The target is a eukaryotic RNA helicase, a member of an enzyme family that uses ATP to remodel RNA.

Target sequence: MAGTSERQRSGMASDEKLGRVTSDGLEPITSFDEMGLKDDVLRGIYQYGYEKPSAIQQRAVRSIIGGHDVIAQAQSGTGKTSMIALSVCHLVDTSYRDVQALILCPTRELAAQTEKLILGVGNFINIQVHACVGGKSVGEDIRKLEHGVHVVCGTPGRVFDMIKRRTLRTRAMKLLVLDESDEMLSRGFKDQIYDVYRYLPPELQVCLVSATLAHETLEMTKKFMTDPVRIPAQREI

Starting binder, a 76-residue minibinder with three helices: MTRRERERRRALRELKREYTQEMLEADDSLGDDDDFDEIDDVVDEFFDRRDELLGDEDGSDYREYRARRRARRRRR

A model of the two together, with the target as the first chain:
């Protein structure tokens, strides 16, 4: 099917009205309890004050925690940062202190917000997180990374600097999240994202979150991803 | 899936496994204050071989990035 889009409730129902949903045809999962999350992560979710998953969480979390590459179209205020936090807490094995998840963000503020959410949701798994952002002391980044963390979030340039200094070791990384990818590209971070990517393990899972899927963003997904699950922003009505 | 597509997928999996081992060995052999030249050699060879296996599947943006990266490295 050529993917022609039409107002589908007046015509044939098809997967195409939701954009490119996988052939698995996954229905939204309306309860955190049904997503397959680890018990201690689920407890952290409710302790942090969440009650029901947002629309993007209902559609994306199972695919992310199942190990698929994911393209999630989501705007600020839709629960995308908490979607990332839930998924990271599930995928990380806190029994060892290698960095296993890396989240690239366009701004210091988003990196700090993401750090805070992961720490909150991961309270019962004792997750360790560090935000590596420009404009702060390199020495504090080095000290924290040498102590050992499970997750790093940060801006592309500072993260790359820590990789080059060998204070951020990449060999145990299994997840890369590109958050607000269109914004990072508009800020001129494309080469810095590539700089980071080239040193990551080749079996890496990639999750890309973006409000829009501009051409440049889609070209990046072709390089970084294999058979990604695409989660469109909202149904059309 | 054709026999050629299966062979390509197998070759890519083998390449990734080899690269992972080579990166672990290169990372373990670096001492204090060593530069990244040994790691960059392994990384560049991996992406050269990956590009060869995939043909034209990489977008021109990434090939241009790799060319700029190599040019910067040679000036060092």
């Amino acid at each position: 099917m050529a993917g022609t889009s039409e107002r589908q409730r007046s015509g044939m129902a098809s997967d195409e009205k939701l954009g490119r949903v996988t052939s698995d045809g996954l229905e939204p999962i309306t309860s955190f309890d049904e997503m397959g999350l680890k018990d201690d992560v689920l407890r952290g979710i409710y302790q942090y004050g969440y009650e029901k998953p947002s629309a993007i969480q209902q559609r994306a979390v199972r695919s992310i925690i199942g190990g698929h590459d994911v393209i999630a179209q989501a705007q600020s205020g839709t629960g995308k940062t908490s979607m990332i936090a839930l998924s990271v807490c599930h995928l990380v094995d806190t029994s060892y202190r290698d960095v296993q998840a890396l989240i690239l963000c366009p701004t210091r503020e988003l990196a700090a917000q993401t750090e805070k959410l992961i720490l909150g949701v991961g309270n019962f798994i004792n997750i360790q997180v560090h935000a590596c952002v420009g404009g702060k002391s390199v020495g504090e980044d080095i000290r924290k990374l040498e102590h050992g963390v499970h997750v790093v979030c940060g801006t592309p340039g500072r993260v790359f600097d820590m990789i080059k200094r060998r204070t951020l070791r990449t060999r145990a990384m299994k997840l890369l999240v590109l958050d607000e990818s269109d914004e990072m590209l508009s800020r001129g971070f494309k080469d810095q994202i590539y700089d980071v990517y080239r040193y990551l393990p080749p079996e890496l899972q990639v999750c890309l979150v973006s409000a829009t899927l501009a051409h440049e963003t889609l070209e990046m997904t072709k390089k970084f991803m294999t058979d990604p699950v695409r989660i469109p922003a909202q149904r059309e009505i | 899936m054709t026999r050629r597509e299966r062979e390509r997928r197998r070759a890519l999996r083998e390449l990734k496994r080899e690269y992972t081992q080579e990166m672990l060995e290169a990372d373990d052999s670096l001492g204090d204050d060593d530069d990244f030249d040994e790691i960059d050699d392994v990384v560049d060879e991996f992406f050269d071989r990956r590009d060869e296996l995939l043909g034209d599947e990489d977008g021109s943006d990434y090939r241009e990035y790799r060319a700029r990266r190599r040019a910067r490295r040679r000036r060092r």

The site includes a helical stretch of the target bearing K190, D191, Y194, D195, Y197, R198 and Y199. Around it lie a basic patch (K164, R166, R169 and R171), a loop carrying P202 and E203, and the segment from K223 to D227. Throughout, residues numbered up to 76 belong to the binder and higher numbers to the target.

Every structure and binding outcome described here was computed, not measured. Each variant was built on and compared with the template, meaning the best design up to that point.

The first variant, L24N+R69F, was predicted to strengthen binding. In helix 1, L24 had simply rested against target R171, whereas asparagine also hydrogen-bonded to it. In helix 3, R69 had hydrogen-bonded to Y199 but placed its positive charge beside R198. Phenylalanine gave up that bond and kept the packing on R198 without the like charge. Either change could have helped, and both passed into the new template.

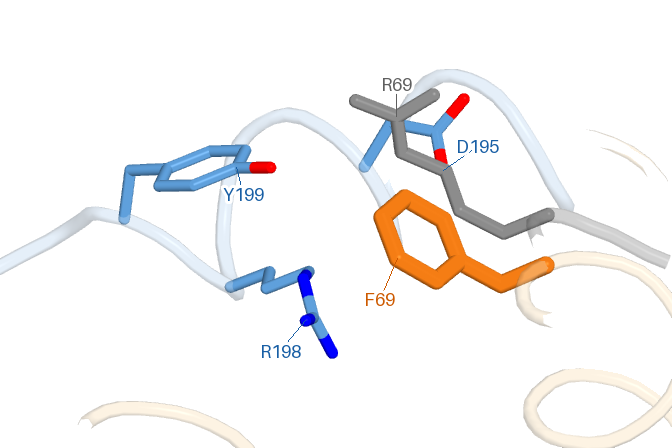
R69F beside target D195, R198 and Y199, with the old side chain gray, the new one orange and target residues blue. In every panel, a dashed line is a polar contact in that particular model; some don't hold up in repeat predictions, and the text doesn't count them.

With V43Y+R50H, computed binding went down. Both positions lie in helix 2. V43 had fitted against R198 and Y199, but the larger tyrosine met only R198. R50 had hydrogen-bonded to the backbone of K223, despite their like charges, and the shorter histidine hardly reached that residue. Poorer fit at either position could explain the decline, and the template was kept.

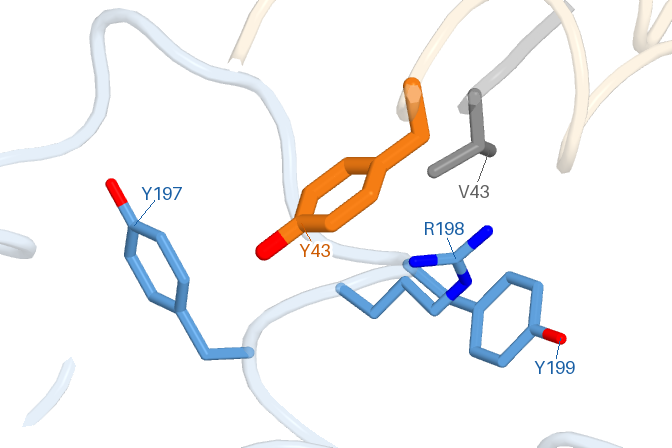
V43Y with target Y197, R198 and Y199.

For D34F+I39V, predicted binding was stronger. Loop residue D34 had made no lasting contact, while phenylalanine lay against R166, plausibly because an aromatic face suits arginine's flat, charged group. Shortening I39 in helix 2 removed its contact with Y199. Nearby, F36 gained packing on I163 and D37 formed a salt bridge with K164, so the benefit may have involved a local rearrangement. Both mutations were carried forward.

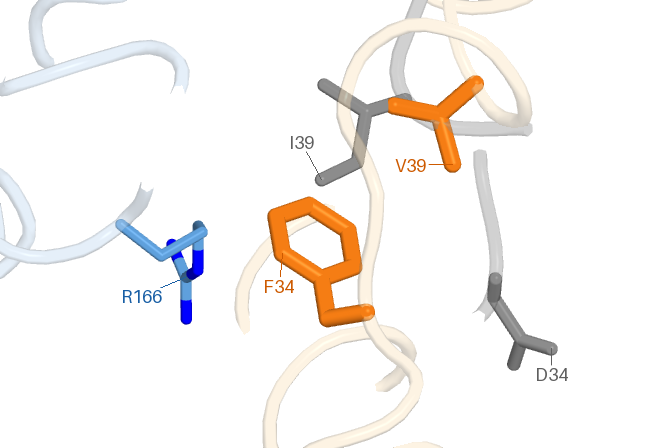
D34F+I39V near target R166, with the old binder overlaid on the new pose.

D27W+L30V, at the end of helix 1, was predicted to be deleterious. D27 had formed salt bridges with R166 and R171, which tryptophan traded for packing on R166 and Y199. L30 had been free of steady contact, and valine only grazed R166. The F36–I163, D37–K164 and F46–P202 contacts also disappeared, suggesting that the new packing did not repay what was lost. Neither mutation was retained.

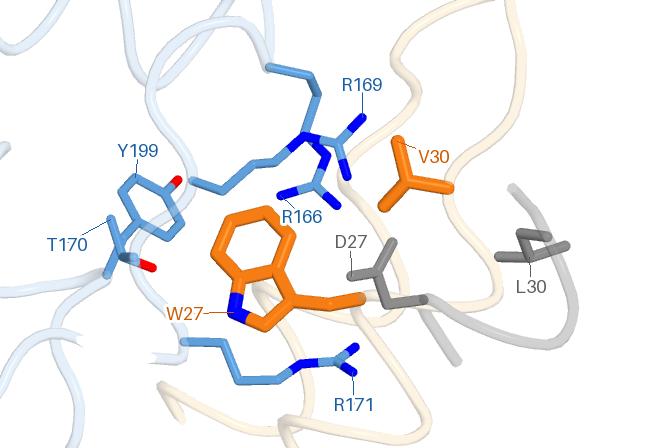
D27W+L30V with target R166, R169, T170, R171 and Y199.

L12Y+D27W was predicted to be neutral, leaving the template in place. Position 12 in helix 1 only brushed T226 with either side chain. W27 again exchanged salt bridges for packing, but here L30 lay against R166 and F46 kept its contact with P202. The charge at 27 thus seemed replaceable in some settings. The previous decline may have involved L30V, although compensation by Y12 could not be excluded.

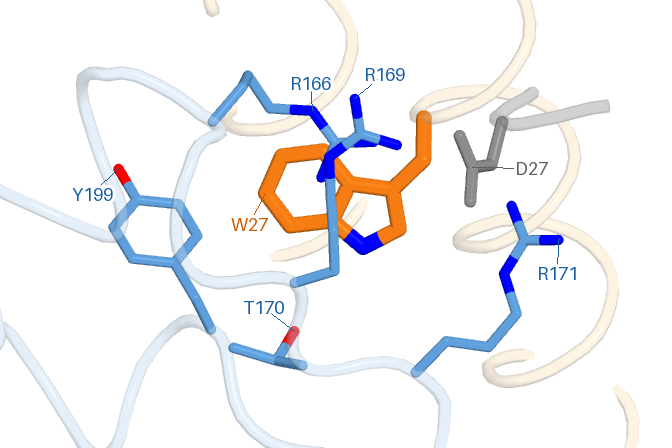
D27W with target R166, R169, T170, R171 and Y199.

Computed binding fell sharply with L12T+Y65V. Threonine gave up only a marginal contact with T226. In helix 3, however, Y65 had nestled against D191, Y194 and D195 and hydrogen-bonded to both the side chain and backbone of D195. Valine, short and without a hydroxyl, kept none of this, and the F69–R198 contact vanished too. Losing the tyrosine was the likelier cause, and the variant was dropped.

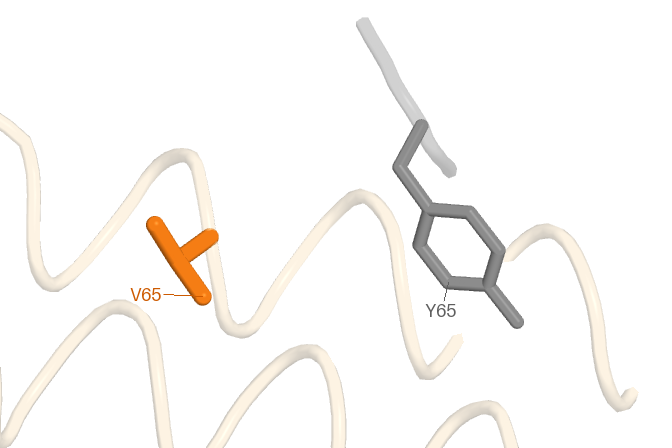
Y65V, with the old binder overlaid on the new pose and no target residue near enough to draw.

D58V+G59E was predicted to weaken binding and was set aside. These positions, where a loop enters helix 3, had no steady target contact before or after. D40 lost a backbone hydrogen bond with R198, but the contacts offered no clear explanation for the result.

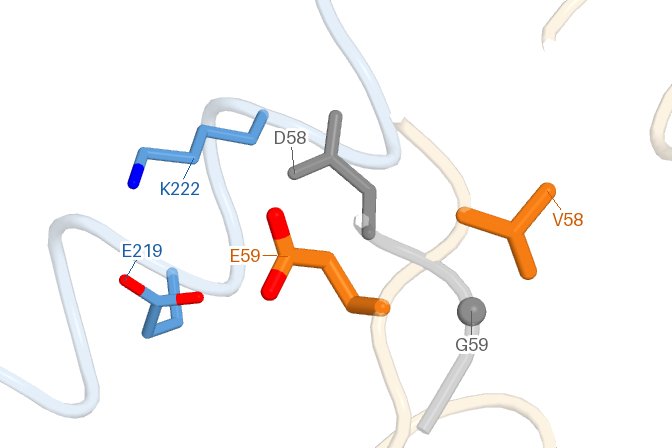
D58V+G59E near target E219 and K222, with the old binder overlaid on the new pose.

Predicted binding was much weaker for D32H+F46Q. Loop residue D32 had only skimmed R169, and histidine made no stable contact. In helix 2, F46 had covered P202, a favorable pairing of aromatic and proline rings that polar glutamine did not reproduce. The binder shifted, bringing L15 onto P202 and breaking the R9–D227 and D28–R171 salt bridges. F46 may therefore help set the pose, and the template kept it.

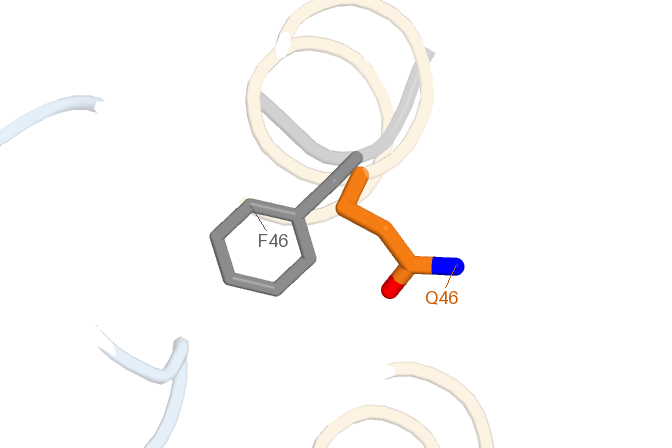
F46Q, with the old binder overlaid on the new pose and no target residue near enough to draw.

F34P+D61A lowered computed binding. Proline made only glancing contact with K164 and R166, where F34 had packed on the arginine. In helix 3, alanine removed D61's salt bridge with K190 and its hydrogen bond to Y194. Each mutation took away a plausible source of affinity, so their shares could not be separated. The template stood.

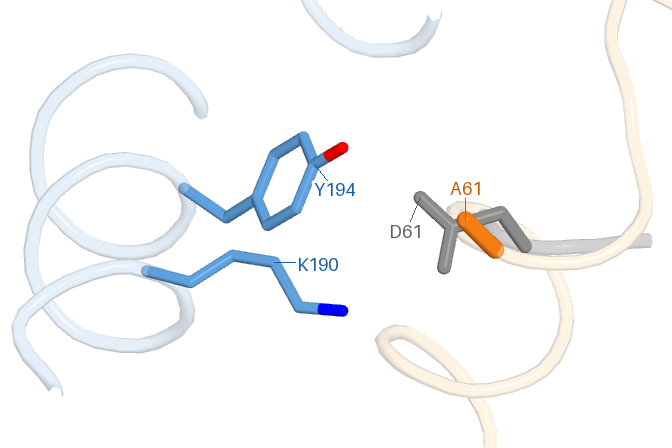
D61A with target K190 and Y194.

D44Y+Y62W was predicted to be strongly deleterious. In helix 2, D44 had formed a salt bridge with R198, whereas tyrosine offered a hydrogen bond and packing but no charge. In helix 3, tryptophan kept Y62's contacts with Y194 and K223 and added Y197 and F224. Broader contact was not enough: R198 may need its acidic partner, or the larger rings may have fitted poorly. Both mutations were discarded.

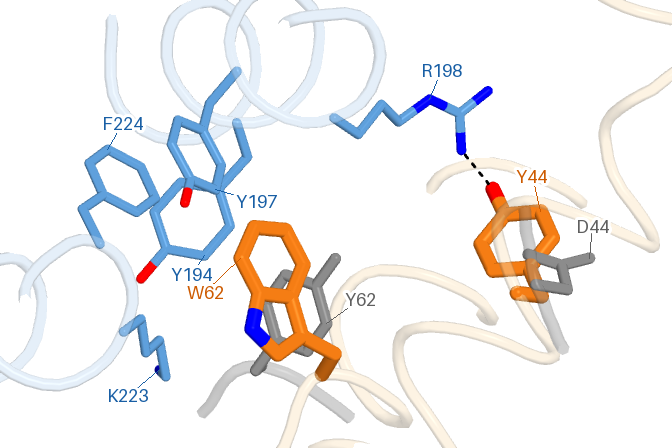
D44Y+Y62W with target Y194, Y197, R198, K223 and F224.

For E5L+V43A, predicted binding was weaker, so the template stayed. Position 5 in helix 1 did not engage the target in either form. Alanine at 43 still touched R198 but lost Y199, as tyrosine had earlier. This suggested that a medium-sized side chain best spans the two target residues.

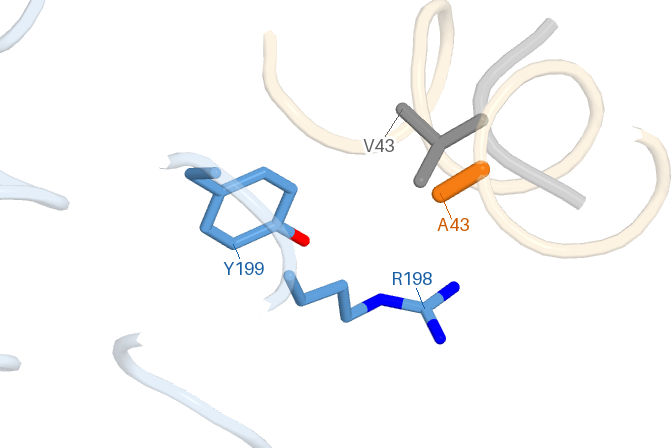
V43A with target R198 and Y199.

Computed binding dropped steeply with D44R+F46Y, which was not adopted. No reliable pose emerged, so the new contacts could not be read. Arginine put a positive charge where D44 had paired with R198, making repulsion a reasonable guess. The added hydroxyl at 46 might also have disturbed the packing on P202.

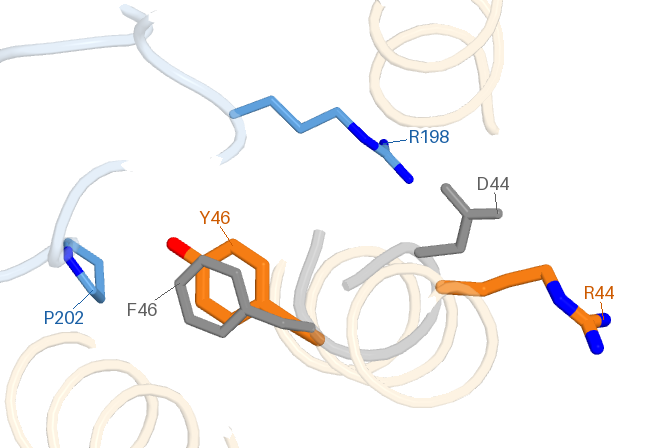
D44R+F46Y near target R198 and P202, with the variant overlaid on the template's pose.

F36Q+V43I was predicted to weaken binding greatly. From helix 2, F36 had spanned I163, R166 and Y199, while glutamine retained just a faint contact with Y199. The neighboring D37–K164 salt bridge was also lost. Isoleucine preserved valine's contacts with R198 and Y199, which pointed to the missing ring at 36 as the likelier cause. Neither change was kept.

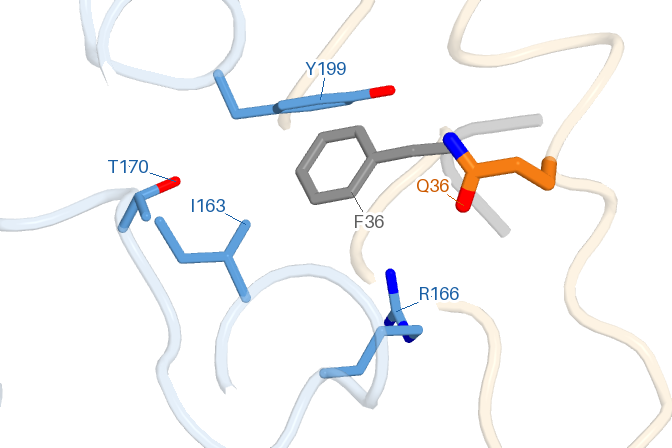
F36Q with target I163, R166, T170 and Y199.

With D37K+F47Q, both in helix 2, predicted binding was far weaker. Reversing the charge at 37 abolished the salt bridge with K164. F47 had lain against Y197 and R198, but glutamine scarcely reached R198, and R50 lost its hydrogen bond to the K223 backbone. Lost charge pairing and lost aromatic packing could both have contributed. The template was unchanged.

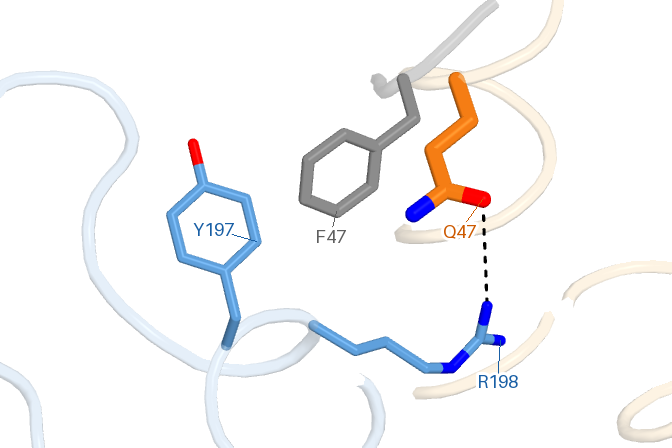
F47Q with target Y197 and R198.

F46M+Y65S sent computed binding far down and was rejected. The binder could not be placed with confidence. The mutations removed both the ring on P202 and the tyrosine against D191, Y194 and D195. Serine has a hydroxyl but lacks tyrosine's reach and surface, so the result fitted a need for the whole side chain, though methionine at 46 may have shared the blame.

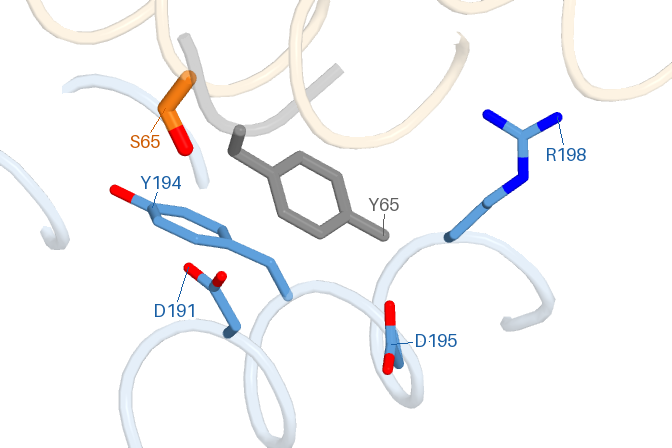
Y65S near target D191, Y194, D195 and R198, with the variant overlaid on the template's pose.

D58V+R68Y was predicted to be highly deleterious and went no further. V58 came only loosely into contact with K223. In helix 3, R68 had formed a salt bridge with D191, despite lying near K190, and tyrosine made little contact with the aspartate. D58V had already appeared in a variant with a milder decline, so the lost salt bridge plausibly added to the cost.

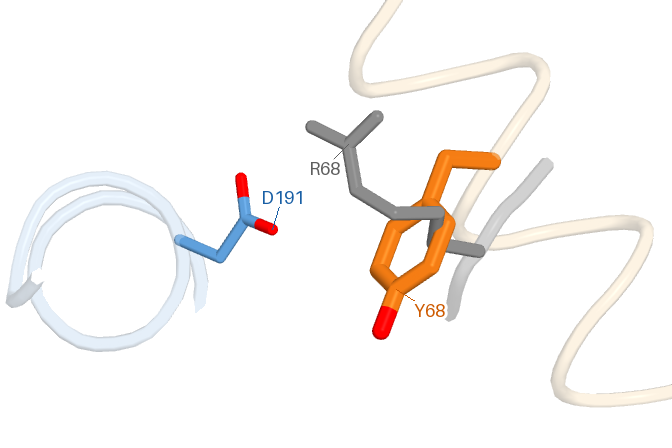
R68Y with target D191.

Computed binding went down for N24L+D35N, and the template was retained. The restored leucine packed on R171 without asparagine's hydrogen bond. Loop position 35 had no steady contact either way, though neighboring F36 lost its packing on R166. The result agreed with a preference for a polar partner for R171, without isolating it.

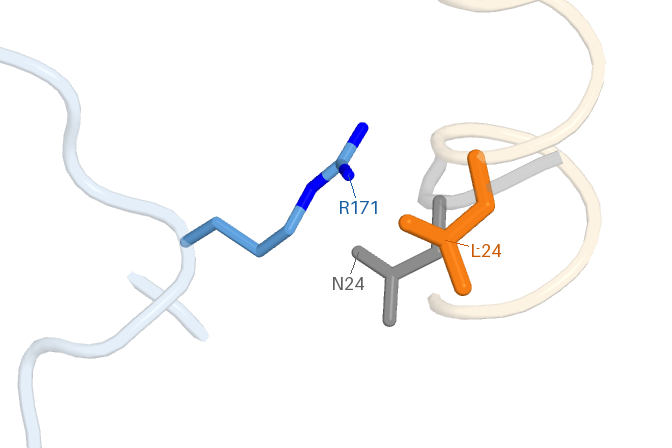
N24L with target R171.

For F34D+F47I, predicted binding was much weaker, and no trustworthy pose was found. Position 34 reverted to aspartate, removing the ring that had met R166, while isoleucine replaced the ring on Y197 and R198. Earlier designs had docked with D34, which cast suspicion on F47I or the combination. Hydrophobicity alone may not suffice at 47. This variant was also left behind.

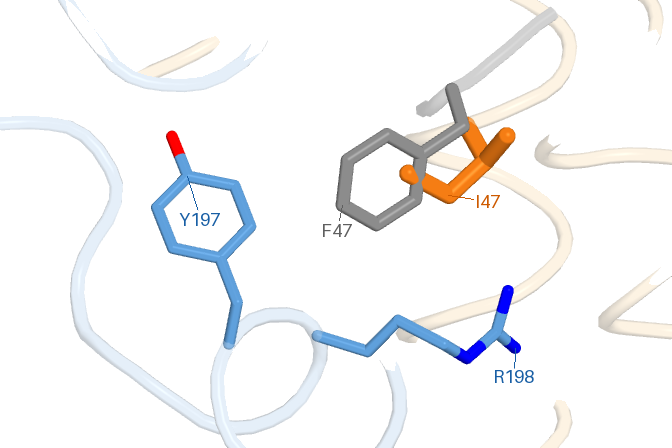
F47I with target Y197 and R198.

The best design overall was the starting binder with L24N+D34F+I39V+R69F. Its predicted binding was much stronger than at the start, and its interface was modelled with confidence.

Final sequence: MTRRERERRRALRELKREYTQEMNEADDSLGDDFDFDEVDDVVDEFFDRRDELLGDEDGSDYREYRARFRARRRRR

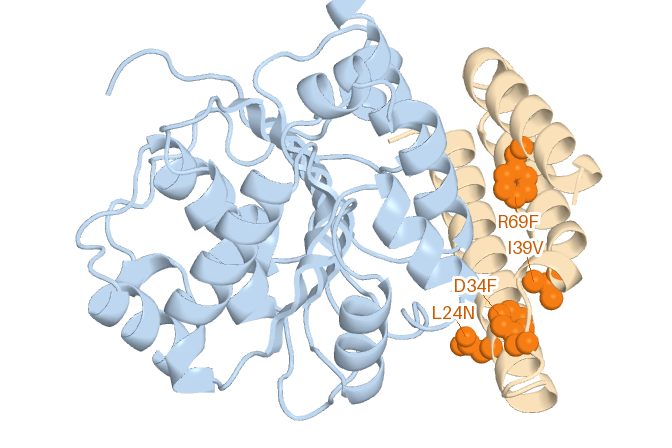
The final complex, with the target pale blue, the binder pale orange and side chains that differ from the start as orange spheres.

Because mutations came in pairs, the preferences at individual positions remain inferences. The predictions favor an interface carried by aromatic side chains: F36 against I163, R166 and Y199, F46 on P202, F47 against Y197 and R198, and Y65 packing beside Y194 while hydrogen-bonding to D195. They also favor phenylalanine at 34 and 69, against R166 and R198, and a medium-sized aliphatic residue at 43 that reaches both R198 and Y199.

Around these, the predictions favor matched polar partners: acids at 37, 44 and 61 for K164, R198 and K190, arginine at 68 for D191, arginine at 50 for the K223 backbone, and asparagine at 24 for R171. They argue against replacing the central rings with small or polar residues, reversing the paired charges, or adding bulk at the expense of the R198 salt bridge. Positions with little contact also call for care, since changing the start of helix 3 was enough to weaken predicted binding.